# Designing a nanobody against a TFIIB-type zinc ribbon-containing protein

How does a binder cover a surface that is both oily and charged? This site on a TFIIB-type zinc ribbon-containing protein mixes hydrophobic side chains and β-strand backbone with acidic and basic groups. Burying the hydrophobic parts releases water favorably, but any polar group buried with them needs a new partner.

Target sequence: MGEAYLEVVLLRCPKCKNYIVEPSWLADLEQDIQCARCGKFFNSTRHQVSRRLLKFIVERERIEKVEFA

Starting nanobody (VHH): EVQLQASGGGLVQAGGSLRLSCAASGRTISRAPVAWFRQAPGKEREFVTAIIGSRDHASYTDSVKGRFTISRDNAKNTVYLEMNSLKPEDTAVYYCATPAVRGFIFVKNEDWYDYWGQGTQVTVSS

Folding the sequences together gives this model.
């Protein structure tokens, strides 16, 4: 049984207010991302709303459980 | 590139306490996973504990739960391991480690760590 962790960030598009979830390692790169709803490009580091750590239980190359840590 | 310096080891009587430090230079590790591993003579290196994420979640191997506490001081770019109620079986060289990049991390698997400090010897006498 393997424990793995991934932090995720909730972002909010500055134009259409759509919510986007990205891994923190991507969201924390200083880069523009494109809102899938309205097409607005915005800086991923400026529009972060919240973040949570996810814990994965992985067995035999399968994700068996995901929970908040 | 990051360099890690582990320190704080020593000789202590069973039941005693030590605090290890893992100081980082070259880049900030304030949100990076950082782990401690240890290796006793003749044994494979084993996971002890890790501090994970922006809210400092801690994971511990069962044999140290309740006795060891991992923490970090972001102002000093340093991770600490407070070791209490030490036992002779805690005798080992202790290493700190961090991955080159963040992401999906199997924190107990040493292969996911790219940068390793030099070890610091902890010896617990009975």
């Amino acid at each position: 049984m393997g424990e793995a962790y991934l932090e995720v960030v909730l972002l909010r598009c500055p134009k259409c207010k759509n919510y986007i979830v990205e891994p923190s390692w991507l969201a924390d790169l200083e880069q523009d991302i494109q809102c899938a709803r309205c097409g607005k490009f915005f800086n991923s580091t400026r529009h972060q709303v919240s973040r949570r750590l996810l814990k994965f239980i992985v067995e035999r190359e399968r994700i068996e459980k995901v929970e908040f840590a | 590139e990051v360099q890690l310096q582990a320190s704080g080891g020593g000789l202590v009587q069973a039941g005693g306490s030590l605090r290890l430090s893992c100081a980082a230079s070259g880049r900030t590790i304030s949100r990076a996973p950082v782990a401690w591993f240890r290796q006793a003579p003749g044994k494979e290196r084993e996971f002890v504990t890790a501090i994970i994420g922006s809210r400092d979640h801690a994971s511990y191997t069962d044999s140290v739960k309740g006795r060891f506490t991992i923490s970090r001081d972001n102002a000093k770019n340093t991770v600490y391991l407070e070791m209490n109620s030490l036992k002779p079986e805690d005798t080992a060289v202790y290493y700190c480690a961090t991955p080159a990049v963040r992401g999906f991390i199997f924190v107990k698997n040493e292969d996911w760590y790219d940068y390793w400090g030099q070890g610091t010897q902890v010896t617990v006498s009975s």

Numbering is sequential along each chain, not by an antibody scheme. Every structure and binding change here is a computed prediction, not an observation. Mutations are always in the nanobody, and each variant is built on the current lead, the best design so far.

## 1. Positions 31 and 57

We change arginine 31 to tyrosine and histidine 57 to valine. Arg31, in CDR1, forms a salt bridge with target Asp28 but lies near the like-charged target Arg51. His57, in CDR2, rests against target Tyr5, Leu53 and Ala69.

Predicted engagement of the target wanes, and no reliable pose emerges. Losing either the charge pair or the histidine ring could be responsible.

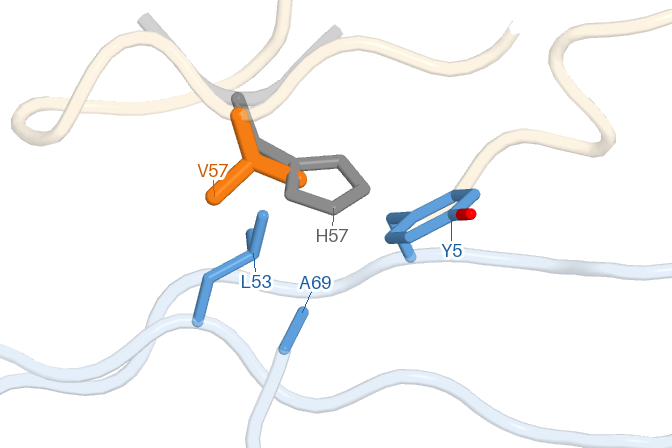
Histidine 57 to valine beside target Tyr5, Leu53 and Ala69, with the old side chain gray, the new one orange and target residues blue. In every panel, a dashed line is a polar contact in that particular model; only those that persist from model to model count as bonds in the text.

## 2. Positions 54, 55, 104 and 106

CDR2 takes serine 54 to asparagine and arginine 55 to asparagine; CDR3 takes phenylalanine 104 to lysine and phenylalanine 106 to isoleucine. Ser54 hydrogen-bonds to target Glu7, and Arg55 grazes target Arg51. Phe104 covers target Ala4 and Phe56, and Phe106 covers target Gly2, Glu3, Ala4 and Val58.

Versus the current lead, this variant is predicted to bind far worse. Its placement is uncertain. Lysine on a hydrophobic patch is one suspect among several.

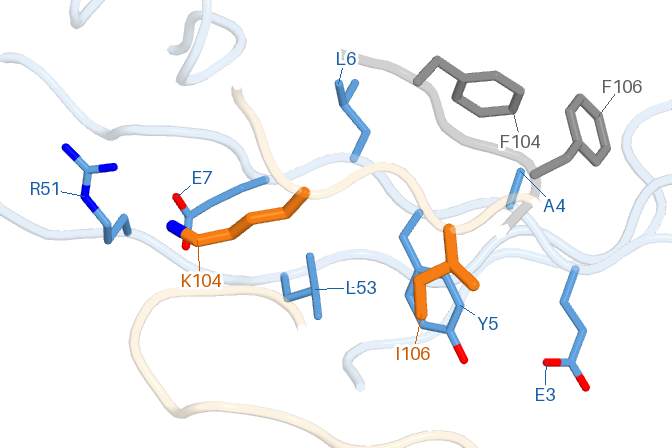
Phenylalanine 104 to lysine and phenylalanine 106 to isoleucine, overlaid on the lead's pose near target Glu3, Ala4 and Tyr5.

## 3. Positions 104 and 105

We change phenylalanine 104 to arginine and isoleucine 105 to valine. Phe104 contacts target Ala4 and Phe56, while Ile105 hydrogen-bonds to target Tyr5, backbone to backbone.

The computed consequence for complex formation is a large loss, with no dependable pose. Valine offers the same backbone groups, so the charge at 104 is the likelier cause, though it is not isolated.

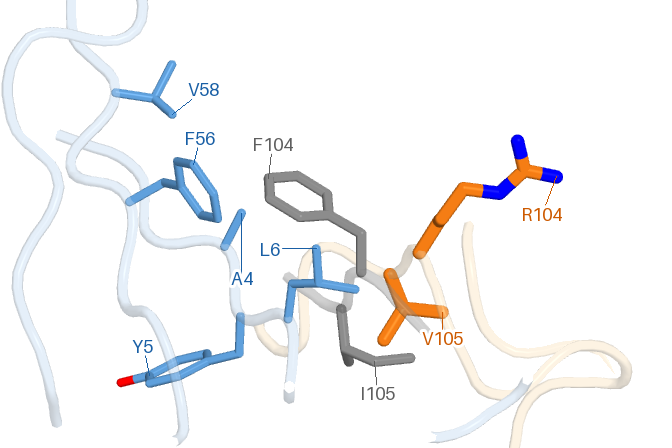
Phenylalanine 104 to arginine and isoleucine 105 to valine, near target Ala4, Tyr5 and Phe56.

## 4. Position 106

Phenylalanine 106 to glycine removes the ring lying across target Gly2, Glu3, Ala4 and Val58.

Per the model, this probably impairs recognition, and the complex is no longer well defined. Glycine presumably uncovers the patch and loosens the loop.

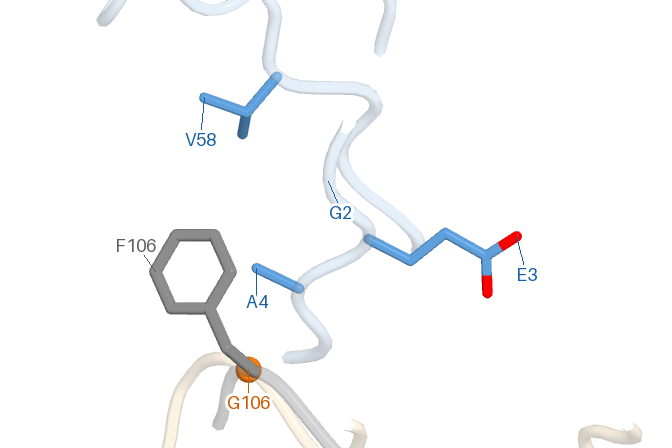
Phenylalanine 106 to glycine, with target Gly2, Glu3, Ala4 and Val58.

## 5. Position 107

Valine 107 to proline alters a CDR3 residue resting on target Tyr5.

Basically, this leaves predicted binding about as it was, so the lead stands. Proline keeps the Tyr5 contact, although nanobody Phe106 loses target Val58. One compact nonpolar residue apparently substitutes for another.

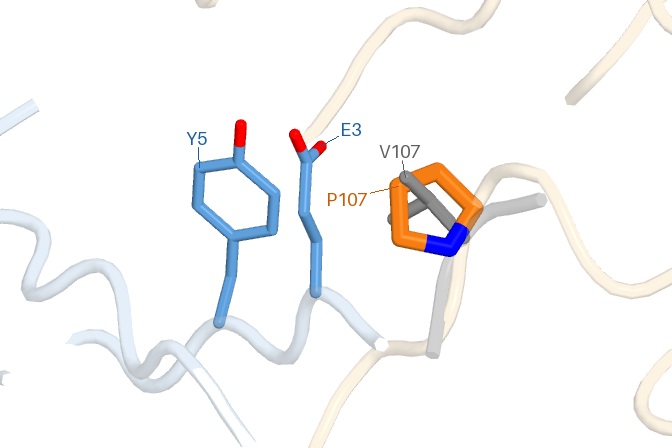
Valine 107 to proline, beside target Glu3 and Tyr5.

## 6. Positions 54 and 105

We pair serine 54 to isoleucine with isoleucine 105 to phenylalanine. The old residues hydrogen-bond to target Glu7 and Tyr5, respectively.

Modelled engagement falls sharply, leaving no trustworthy pose. Isoleucine lacks serine's hydroxyl and branches close to the backbone, which may disturb CDR2, but the two effects are not separated here.

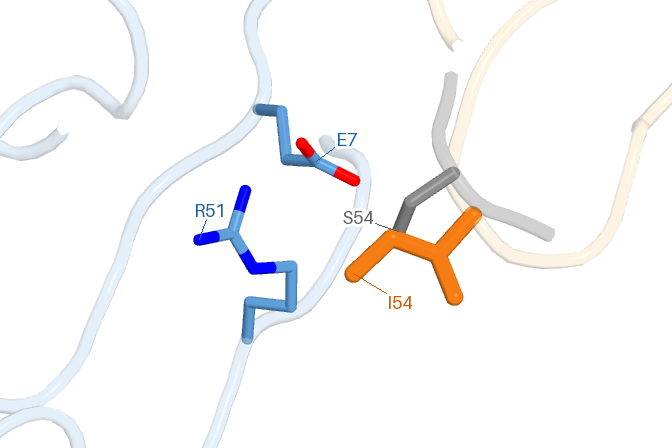
Serine 54 to isoleucine, overlaid on the lead's pose near target Glu7 and Arg51.

## 7. Positions 54, 57, 102 and 103

The mutations are serine 54 to lysine, histidine 57 to isoleucine, arginine 102 to isoleucine and glycine 103 to lysine. Ser54 bonds to target Glu7, and His57 meets target Tyr5, Leu53 and Ala69. In CDR3, Arg102 and Gly103 skim target Trp25, with Gly103 also brushing target Tyr5 and Leu6.

Against the lead, this variant is expected to bind much worse. Without a credible pose, crowding at 103 and lost CDR2 contacts remain guesses.

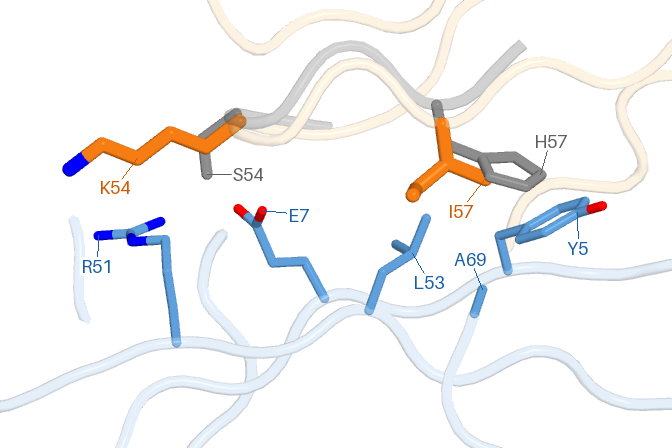
Histidine 57 to isoleucine and serine 54 to lysine, near target Tyr5, Glu7, Arg51 and Leu53.

## 8. Position 55

Arginine 55 to tyrosine replaces a side chain that only grazes target Arg51.

The predicted result for complex formation is a gain, and this becomes the current lead. Tyr55 packs against Arg51. A likely reason is that an aromatic ring can lie favorably against a positive group that another arginine would repel.

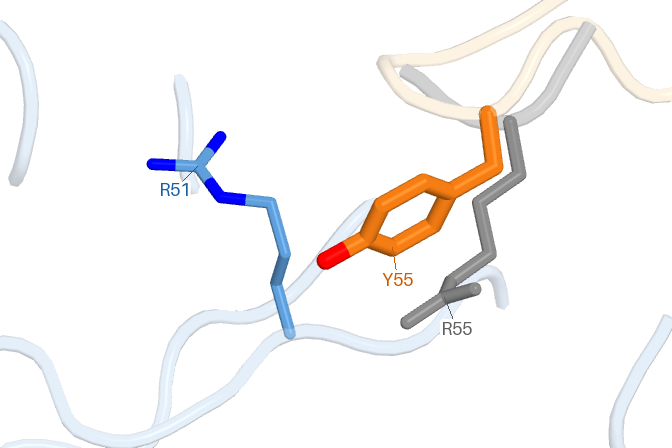
Arginine 55 to tyrosine, beside target Arg51.

## 9. Positions 101, 104, 105 and 107

CDR3 takes valine 101 to glycine, phenylalanine 104 to leucine, isoleucine 105 to tyrosine and valine 107 to proline. Val101 has no stable target contact, and Phe104 now covers target Ala4, Phe56 and Val58. Ile105 bonds to the backbone of target Tyr5, which Val107 also touches.

The model suggests enhanced recognition, and all four mutations enter the lead. Leu104 keeps Ala4 and Phe56 but not Val58, both Tyr5 interactions persist, and nanobody Phe106 leaves target Gly2. These contacts do not explain the gain, and no single mutation earns the credit.

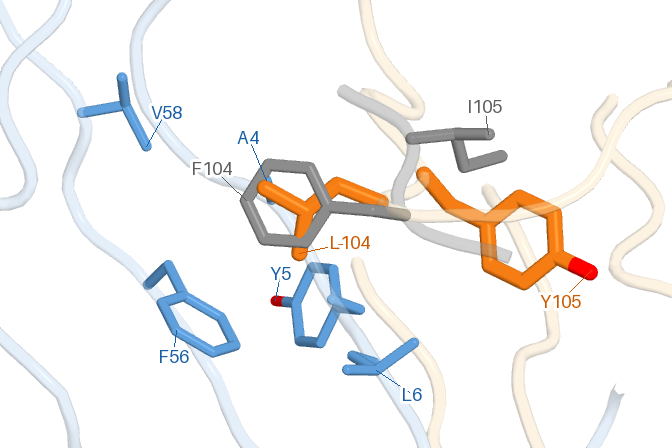
Phenylalanine 104 to leucine and isoleucine 105 to tyrosine, near target Ala4, Tyr5, Phe56 and Val58.

## 10. Position 109

Asparagine 109 to aspartate adds a charge at a CDR3 position with no lasting target contact.

In essence, predicted binding stays put, as does the lead. Asp109 also finds no partner, which probably explains the indifference.

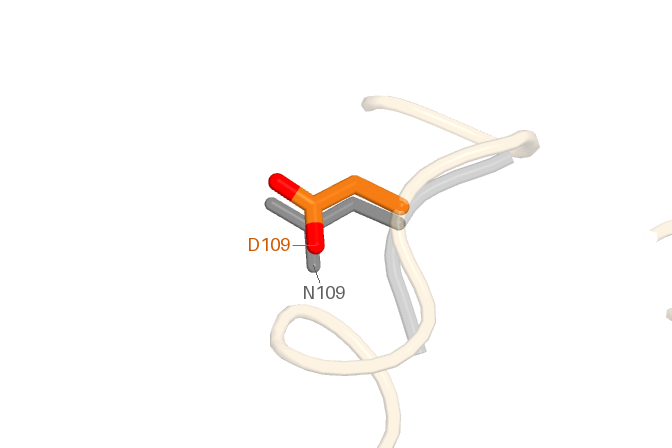
Asparagine 109 to aspartate, with no target residue close enough to draw.

## 11. Positions 31, 55, 103 and 104

We change arginine 31 to leucine, tyrosine 55 to phenylalanine, glycine 103 to phenylalanine and leucine 104 to serine. On the target, Arg31 pairs with Asp28, Tyr55 meets Arg51, Gly103 skims Tyr5, Leu6 and Trp25, and Leu104 covers Ala4 and Phe56.

Computed engagement drops steeply, and the pose is unresolved. Bulk at 103, polarity at 104 and the missing salt bridge could each contribute.

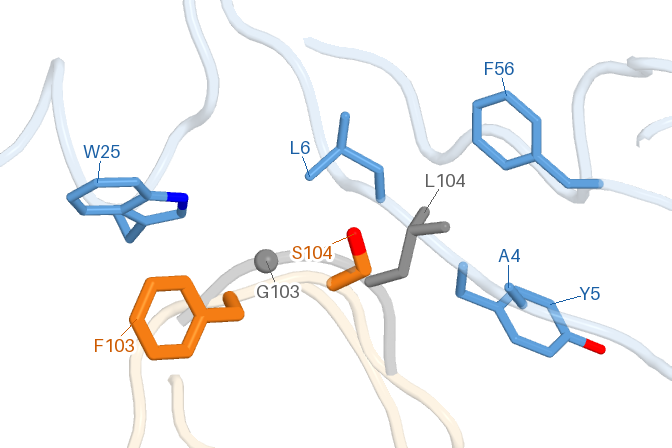
Leucine 104 to serine and glycine 103 to phenylalanine, near target Ala4, Leu6, Trp25 and Phe56.

## 12. Position 105

Tyrosine 105 to phenylalanine removes the hydroxyl from the residue bonded to the backbone of target Tyr5.

Compared with the lead, it is predicted to bind about equally well, and Tyr105 stays. The backbone bond survives, so the hydroxyl seems dispensable. This shifts suspicion in variant 6 toward Ile54, although the surrounding sequence differs.

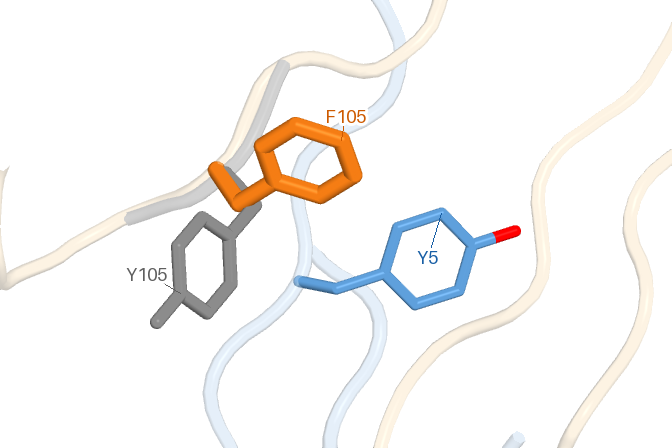
Tyrosine 105 to phenylalanine, beside target Tyr5.

## 13. Positions 32 and 112

We combine alanine 32 to serine in CDR1 with tryptophan 112 to glutamate in CDR3. Neither old residue touches the target consistently.

For complex formation, the prediction is a gain, and both mutations join the lead. Neither new residue makes steady contact, and the salt bridge between nanobody Lys108 and target Glu3 disappears. The contacts offer no explanation; an indirect effect on loop shape is possible.

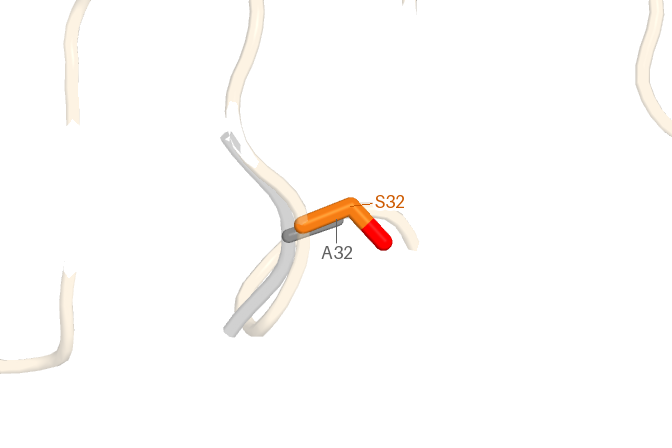
Alanine 32 to serine, with no target residue near enough to show.

## 14. Positions 53, 55, 103 and 104

The mutations are glycine 53 to threonine, tyrosine 55 to arginine, glycine 103 to lysine and leucine 104 to isoleucine. On the target, Gly53 brushes Glu7, Tyr55 meets Arg51, Gly103 skims Tyr5, Leu6 and Trp25, and Leu104 covers Ala4 and Phe56.

By the model, recognition is probably severely impaired, with no convincing pose. Arg55 undoes an earlier gain, and replacing both glycines may crowd the interface.

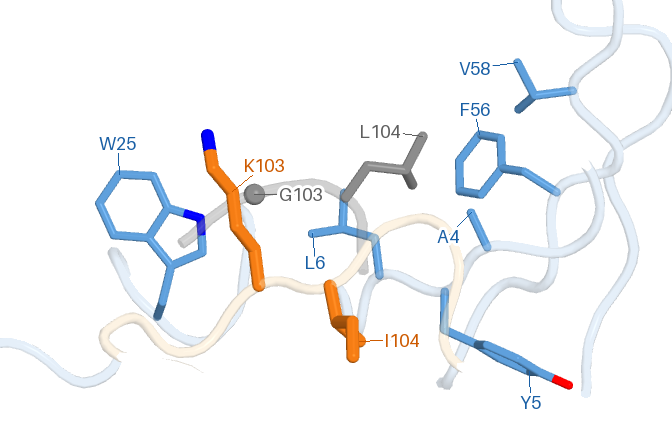
Leucine 104 to isoleucine and glycine 103 to lysine, overlaid on the lead's pose near target Ala4, Leu6, Trp25 and Phe56.

## 15. Position 53

Glycine 53 to asparagine adds a side chain where CDR2 lightly touches target Glu7.

Put simply, this reduces predicted binding. Asn53 packs against Glu7 and nanobody Phe106 gains target Glu3, but nanobody Ser54 loses its backbone hydrogen bond to Glu7 and its bond to target Arg51. The added bulk seems to displace its neighbor.

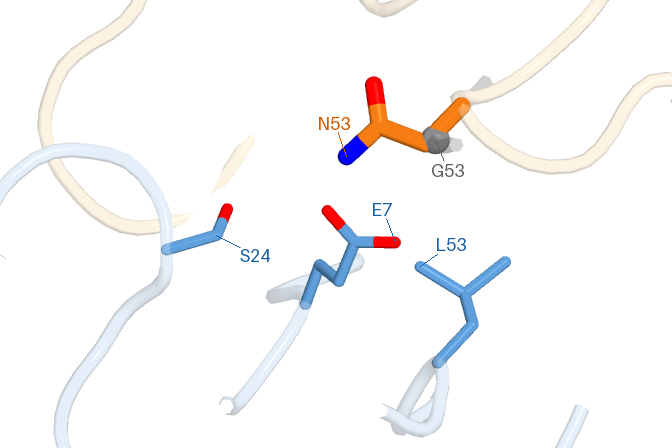
Glycine 53 to asparagine, with target Glu7, Ser24 and Leu53.

## 16. Position 107

Proline 107 to methionine lengthens a residue lying against target Tyr5.

Predicted engagement weakens greatly. Met107 still touches Tyr5, but nanobody His57 no longer does. Since both valine and proline fit here, methionine's length is the likely problem.

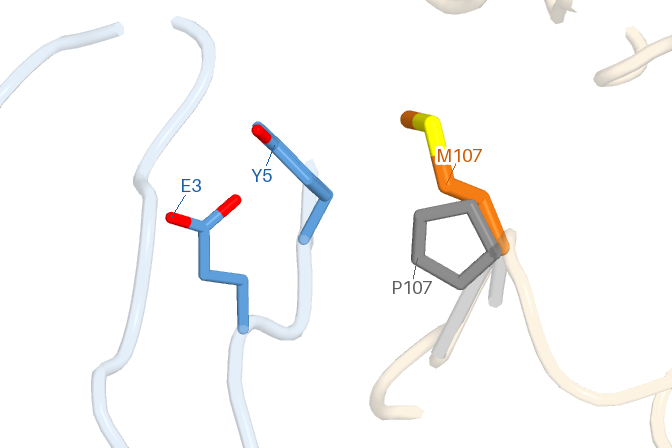
Proline 107 to methionine, beside target Glu3 and Tyr5.

## 17. Positions 102 and 105

We change arginine 102 to leucine and tyrosine 105 to isoleucine. Arg102 now packs against target Trp25, and Tyr105 bonds to the backbone of target Tyr5.

Relative to the lead, modelled binding is worse. The backbone bond holds and nanobody Phe106 gains target Glu3, but Leu102 hardly reaches Trp25. Losing the arginine contact, the ring at 105, or both may be the cost.

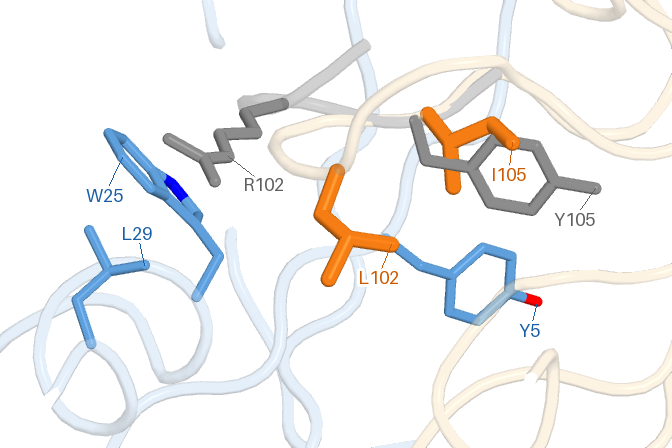
Tyrosine 105 to isoleucine and arginine 102 to leucine, with target Tyr5, Trp25 and Leu29.

## 18. Position 54

Serine 54 to tyrosine enlarges a residue that hydrogen-bonds to target Glu7 and Arg51.

The computed effect on complex formation is negligible, and Ser54 stays. Tyr54 keeps the backbone bond to Glu7 and packs against Arg51, which may offset the other lost hydrogen bonds.

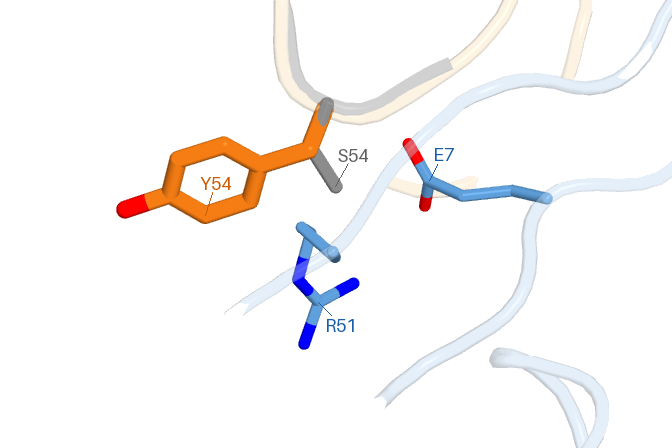
Serine 54 to tyrosine, with target Glu7 and Arg51.

## 19. Position 106

Phenylalanine 106 to threonine replaces the ring now covering target Met1, Ala4 and Val58.

According to the model, this probably impairs recognition, so the lead stands. Thr106 only brushes target Glu3 and Ala4, and nanobody Ser54 loses its bond to target Arg51. Like glycine, threonine seems too small for this patch.

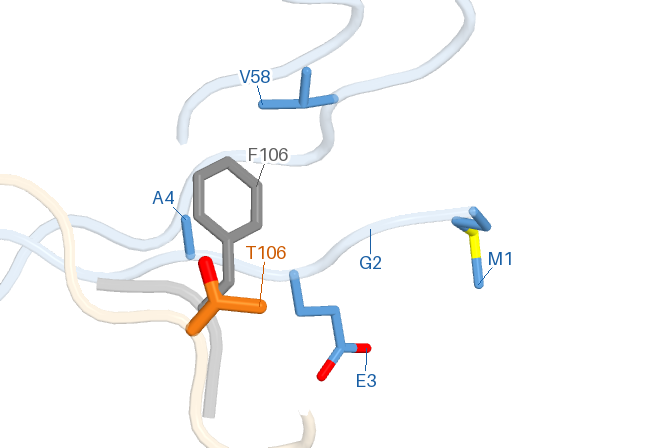
Phenylalanine 106 to threonine, with target Met1, Gly2, Glu3, Ala4 and Val58.

## The final design and what the target asks for

Variant 13 is the best overall, predicted to bind far better than the start and with a confidently modelled interface. It carries Ser32, Tyr55, Gly101, Leu104, Tyr105, Pro107 and Glu112.

Final sequence: EVQLQASGGGLVQAGGSLRLSCAASGRTISRSPVAWFRQAPGKEREFVTAIIGSYDHASYTDSVKGRFTISRDNAKNTVYLEMNSLKPEDTAVYYCATPAGRGLYFPKNEDEYDYWGQGTQVTVSS

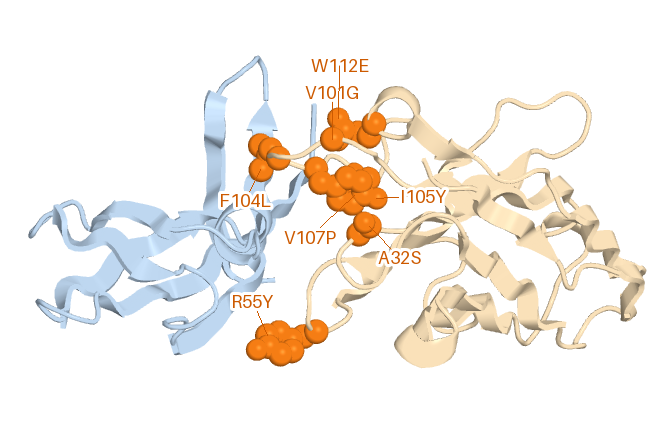
The final complex, with the target pale blue, the nanobody pale orange and side chains that differ from the start as orange spheres.

In CDR3, the predictions favor hydrophobic cover around a backbone bond from position 105 to target Tyr5, with tyrosine or phenylalanine at 105. They favor leucine or phenylalanine at 104 over target Ala4 and Phe56, phenylalanine at 106 over target Met1, Ala4 and Val58, and compact proline or valine at 107. Arg102 rests on target Trp25.

In CDR2, they favor tyrosine at 55 against target Arg51, and serine or tyrosine at 54 with its backbone bonded to target Glu7. Ile52, never varied, and His57 cover target Tyr5 and Leu53. The starting salt bridges are absent from the final interface.

The predictions disfavor a small residue at 106, a long one at 107 and added bulk at 53. Charged or polar residues at 104 and replacements of Gly103 or His57 also fare poorly, though that evidence comes only from combined mutations.